# Mutating a minibinder against a SnoaL-like domain-containing protein

Target, a SnoaL-like domain-containing protein: MTTEITAYDPTRLPAPVLSYLDARDENRYADARVLFAPAATVLDDGRTYQGTDEIGAWIERSSDEYEYTATRIGQRTDDESSITVQIRLDGNFPGGTVTLRYQFELEEDQITRLEIEV

Starting binder: LLRTEAELKAMSLEELEVLDAEVRRYFRENAGANDPYFRAVASMQMIVEQLMGYKWLRERRERRAQ

The two are predicted to dock like this:
Amino acid sequence: MTTEITAYDPTRLPAPVLSYLDARDENRYADARVLFAPAATVLDDGRTYQGTDEIGAWIERSSDEYEYTATRIGQRTDDESSITVQIRLDGNFPGGTVTLRYQFELEEDQITRLEIEV
Amino acid sequence: LLRTEAELKAMSLEELEVLDAEVRRYFRENAGANDPYFRAVASMQMIVEQLMGYKWLRERRERRAQ
């Protein structure tokens, strides 16, 4: 019945998901970009980025400078090819904190879709 | 004042700021309330604040890129 989010455990993440999150935390843009399938889609709070060129630009734009910390706090395996990771941002923005759901869809060890929602 | 989560997610930052102000006025006018409607508005406000924070971050990133 319930698909509750459980505590973050990187040993249960699919390898491309963990690699993506690590690359983003370490500002390794090319390493993050190559984890997406050629026709992948990112939906960032309703804004769509299609294909690796747009996604690459989105990665660089969304990785920068304004000081917040990202903490991986939870996860949920939605099905055999889908996983949600809960990530909390804390920093100097209105409200000071926001919890996001990163919803990944995978095929053949590539990310085919990433949706980010509040 | 109540919106669904889907409706809130579709709102722009500017629209959310207007709703936030209306909700804060409602709280001031109803201080001490604990009826089901008041509690529903309070729960919605938590979502509104989250959405405002993330949309603000995204808009700043886009301005810096351009």

All structures and effects on binding described here were computational predictions, not measurements.

## E7→Q and V23→T

Neither binder residue, E7 in helix 1 or V23 in helix 2, touched the target steadily. The mutations neither helped nor hurt predicted binding. The new side chains also made no steady contact, and the starting design remained the template, the best design so far.

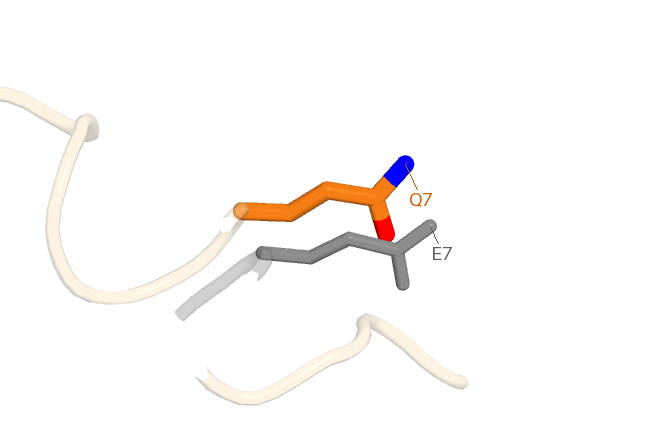
E7→Q, with the old side chain gray and the new orange; target residues, otherwise blue, are too distant to appear. The close-ups each come from a single predicted structure, whose polar contacts are dashed; the text counts only contacts that most of the models share.

## E49→I and K55→R

In binder helix 3, E49 had no steady partner and K55 formed a salt bridge with target D45. Predicted affinity improved, and this candidate became the template. I49 grazed target P94 and G95, while R55 kept the bridge and added packing against D45. Either mutation could have been responsible.

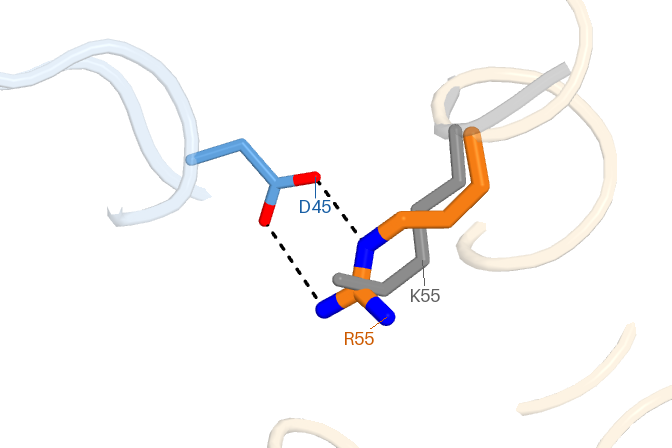
K55→R beside target D45.

## Q50→R and R61→L

Binder Q50 touched target V98 and hydrogen-bonded to the T99 backbone; binder R61 touched target S62 and hydrogen-bonded to Y68. The modelled grip neither tightened nor loosened, so the template stayed. R50 kept only target V98, while L61 lay against target S62, D64, E67 and Y68. Added packing may have offset the lost hydrogen bonds.

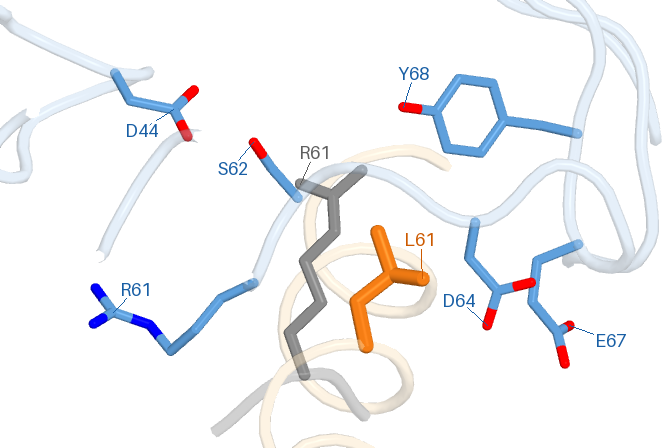
Binder R61→L among target S62, D64, E67 and Y68.

## I49→H and R60→K

Binder I49 brushed the target's P94–G95 loop, and R60 paired with target E67. Judged against the template, the candidate's predicted hold was looser, and it was dropped. K60 preserved the salt bridge but H49 had no steady contact, suggesting that the light touch on the loop mattered.

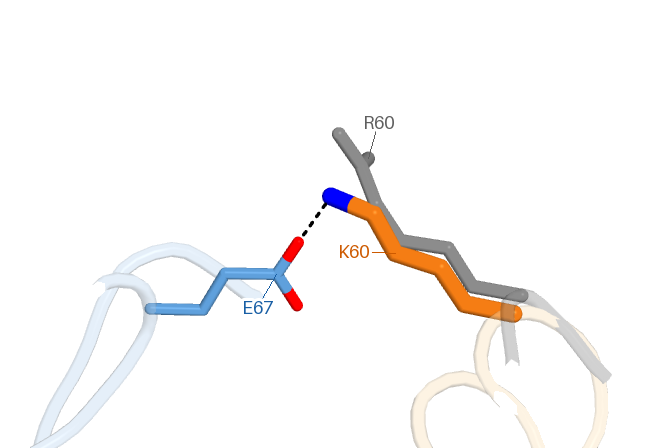
R60→K beside target E67.

## L57→Y and R61→K

Binder L57 sat against target Y68 and F93, and binder R61 hydrogen-bonded to Y68. In predicted binding, the advantage went to the template. Y57 hydrogen-bonded to target Y68 and traded F93 for L89; K61 bonded to the target S62 backbone instead of Y68. Losing either original contact might explain the decline.

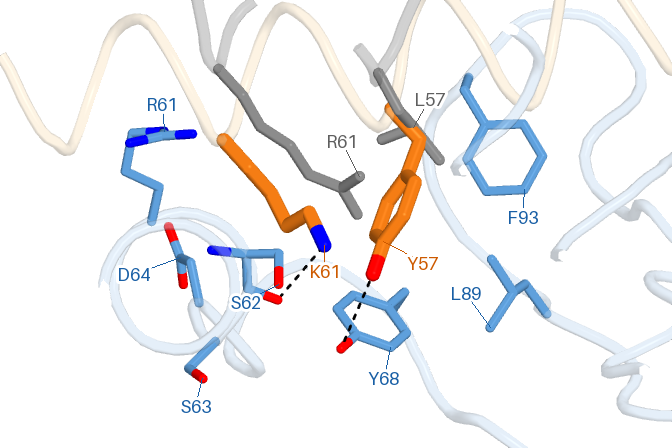
Binder L57→Y and R61→K near target S62, D64, Y68, L89 and F93.

## Q50→Y and L57→I

Binder Q50 met the target strand at V98 and T99, while L57 touched target Y68 and F93. The computed interface became neither stronger nor weaker, leaving the template in place. Y50 spread over target T97, V98, T99 and V118, perhaps compensating for the lost backbone hydrogen bond. I57 kept leucine's aromatic partners.

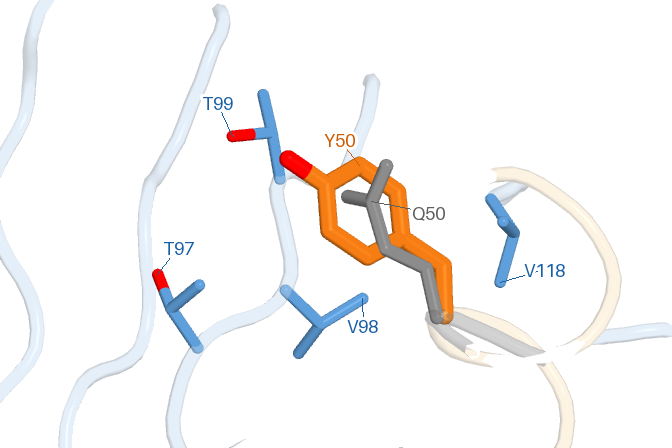
Q50→Y with target T97, V98, T99 and V118.

## A21→K and V23→T

A21 and V23, in binder helix 2, lacked steady target contacts. Mutating them neither aided nor harmed predicted binding, and the template stood. K21 and T23 likewise found no partner, which probably explained the tie.

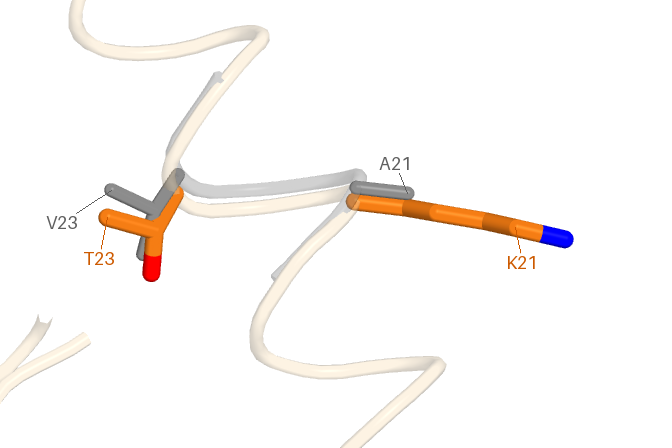
A21→K and V23→T, with no target residue near enough to draw.

## R55→K and R60→K

The binder's arginines formed salt bridges with target D45 and E67, respectively. Predicted affinity showed no real departure from the template, which was retained. Both lysines kept the bridges, so positive charge seemed sufficient. This also pointed to position 49 as the likelier cause of the earlier gain with E49→I and loss with I49→H.

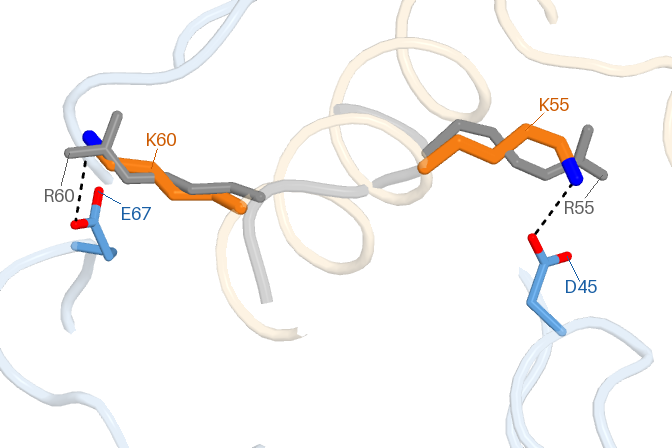
R55→K and R60→K with target D45 and E67.

## I49→Y and G53→L

Binder I49 and G53 lightly touched the target loop spanning F93 to G95. The modelled grip loosened sharply, and the candidate was discarded. Binder Y49 hydrogen-bonded to the target G95 backbone and L53 met target F93, but binder Y54 lost target L89. A side chain in place of glycine may have kept the helix from seating closely.

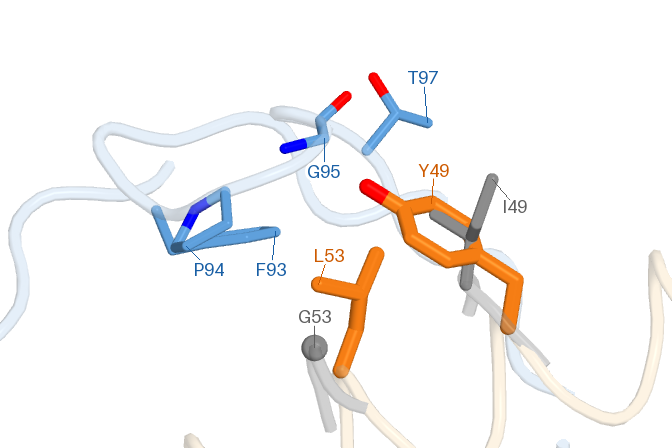
I49→Y and G53→L near target F93, P94, G95 and T97.

## Q50→Y and G53→F

Binder Q50 bonded to the target T99 backbone, and G53 skimmed target F93 and P94. The candidate's predicted hold was far looser, so the template stayed. The binder could not be placed reliably, leaving its contacts unknown. Since Q50→Y had been tolerated earlier, crowding by F53 was the likelier cause.

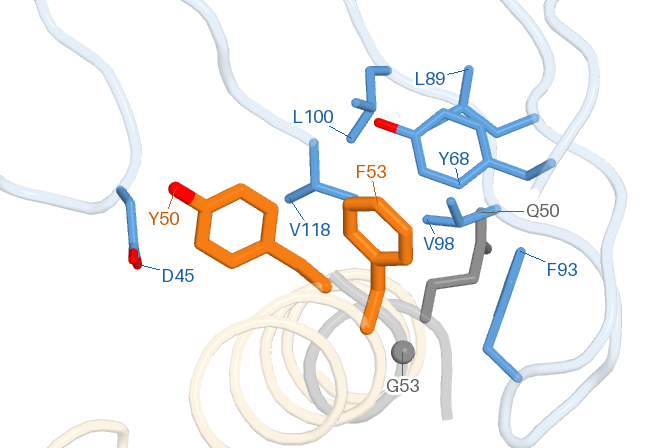
Q50→Y and G53→F with target residues including F93, V98 and V118.

## K9→R and R60→Y

K9, in binder helix 1, paired with target E117 near the like-charged R101; binder R60 paired with target E67. Predicted binding was a tie, and the template was kept. Both salt bridges disappeared, but R9 hydrogen-bonded to the target V118 backbone and Y60 still rested on E67. Neither bridge appeared essential.

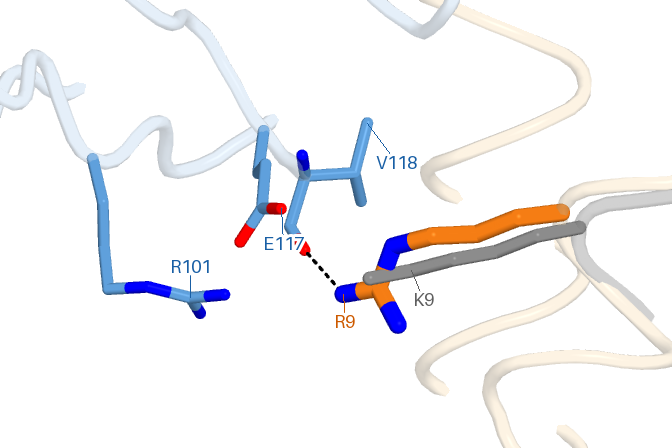
K9→R near target R101, E117 and V118.

## Q50→Y and G53→I

Binder Q50 lay against target V98, with G53 just reaching target F93 and P94. Under these mutations the computed interface became much weaker, and neither was kept. Y50 touched target V98, T99 and V118, and I53 touched target F93 and V98, but binder Y54 lost target L89 and V118. Bulk at position 53 again seemed to disturb the neighboring tyrosine.

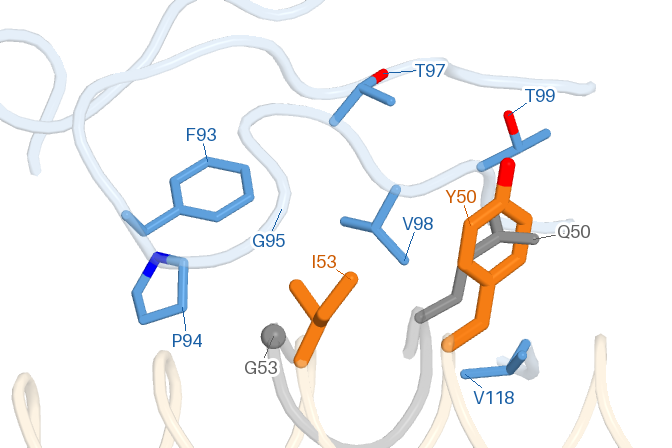
Q50→Y and G53→I near target F93, P94, V98, T99 and V118.

## V23→T and R58→V

Binder V23 had no steady contact, while R58 bridged to target D45 but lay against the positive target R47. The mutations helped predicted binding, and both entered the template. T23 found no partner. V58 packed against R47, and binder E62 exchanged its R47 salt bridge for one with target R61, adding a hydrogen bond to target Y49. With V23→T previously seen only in ties, relief of charge repulsion at position 58 was the likely reason.

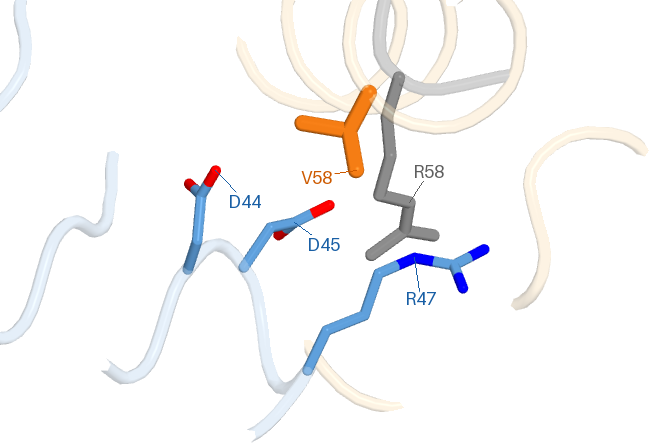
R58→V beside target D44, D45 and R47.

## A42→E and L57→I

In binder helix 3, A42 had no steady partner and L57 touched target Y68 and F93. Predicted affinity rose, making this candidate the template. E42 made no steady contact and I57 kept the same partners. Binder R61 gained a salt bridge to target E65, while binder R64 lost one to target D64. These contacts did not clearly explain the gain or single out either mutation.

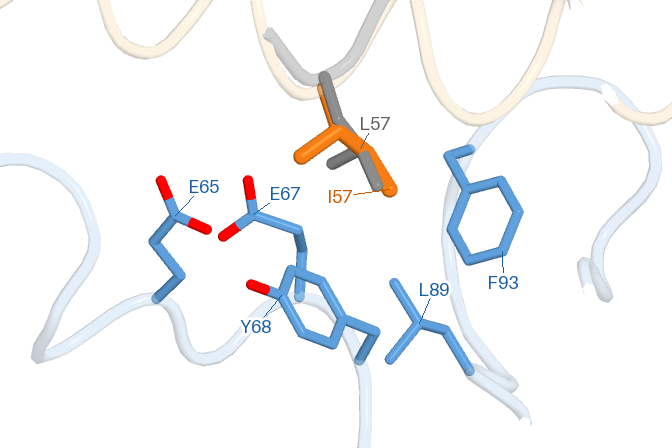
L57→I among target E65, E67, Y68, L89 and F93.

## I57→T and E62→D

Binder I57 touched target Y68 and F93, and E62 engaged target R47, Y49 and R61. The modelled grip slackened greatly, and the template stood. T57 kept only F93, D62 only bridged to R47, and binder R61 lost its bridge to target E65. The smaller side chains probably could not span the same partners, though their effects were not separated.

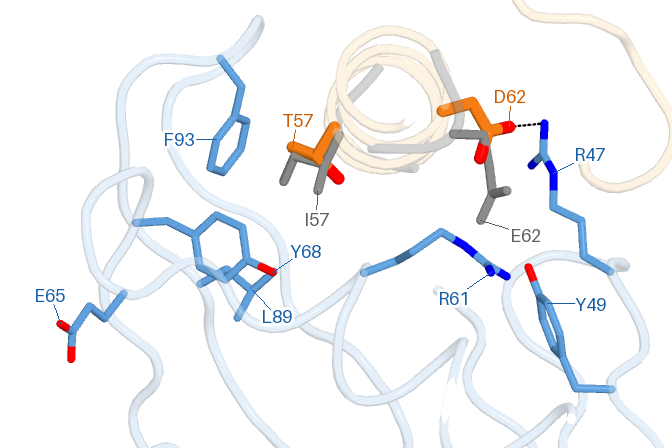
I57→T and E62→D near target R47, Y49, R61, Y68 and F93.

## E17→M and V58→R

E17, in binder helix 2, made no steady contact, and V58 rested on target R47. The predicted hold was looser than the template's, so both mutations were dropped. M17 found no partner. R58 regained the target D45 salt bridge and made backbone hydrogen bonds, but again sat near R47, and binder R61 lost its bridges to target D44 and E65. Repulsion and those losses plausibly outweighed the added bonds.

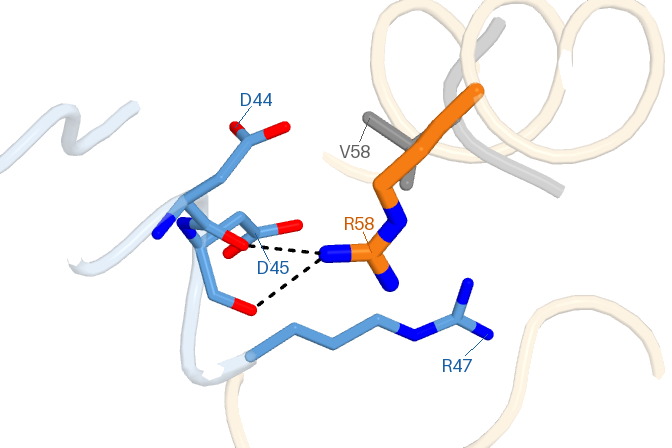
V58→R beside target D44, D45 and R47.

## G53→H and Y54→R

Binder G53 grazed target F93 and P94; Y54 hydrogen-bonded to target D44 and nestled against D45, L89, L100 and I116. Predicted binding favored the template by a wide margin. No reliable placement emerged for the candidate. Histidine may have crowded the loop, and arginine may have put a charge into a largely hydrophobic site.

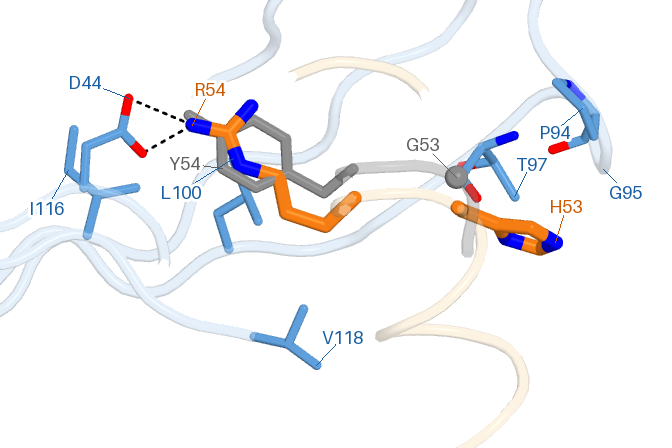
G53→H and Y54→R with target residues including D44, P94, L100 and I116.

## The resulting design

The best design carried V23→T, A42→E, E49→I, K55→R, L57→I and R58→V. It was predicted to bind far better than the starting design, through a confidently modelled interface.

Final binder: LLRTEAELKAMSLEELEVLDAETRRYFRENAGANDPYFRAVESMQMIVIQLMGYRWIVERRERRAQ

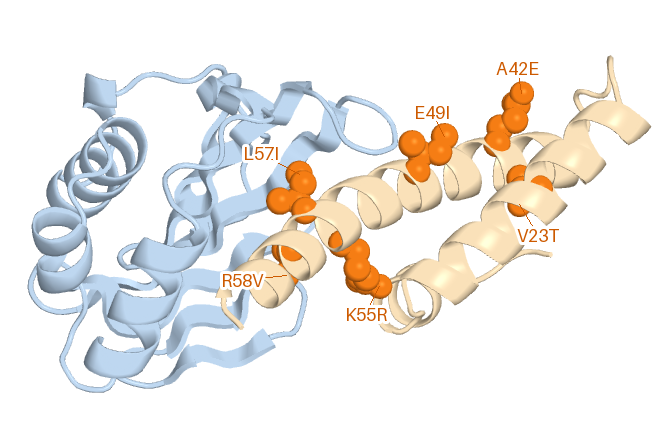
The final complex, with the target pale blue, the binder pale orange and mutated side chains as orange spheres.

## What the target wanted from a binder

The predictions favored an interface carried by binder helix 3. At its center, Y54 offered a ring to target L89, L100 and I116 and a hydrogen bond to D44. Around it, binder L51 covered target V118, W56 covered target F93 and P94, and leucine or isoleucine at 57 fitted target Y68 and F93. Isoleucine appeared to suit binder position 49.

Toward the edges, the favored designs had positive residues at binder positions 55, 60, 61 and 64 facing target acids, although 60 and 61 tolerated uncharged replacements in some candidates. They placed a small, uncharged valine at 58 beside target R47, and a glutamate at 62 that reached target Y49 and R61.

The predictions argued most consistently against replacing binder G53 with a bulky residue: every such candidate fared far worse, though each carried a second mutation. They also disfavored candidates with arginine at 54 or 58, or with smaller side chains at both 57 and 62.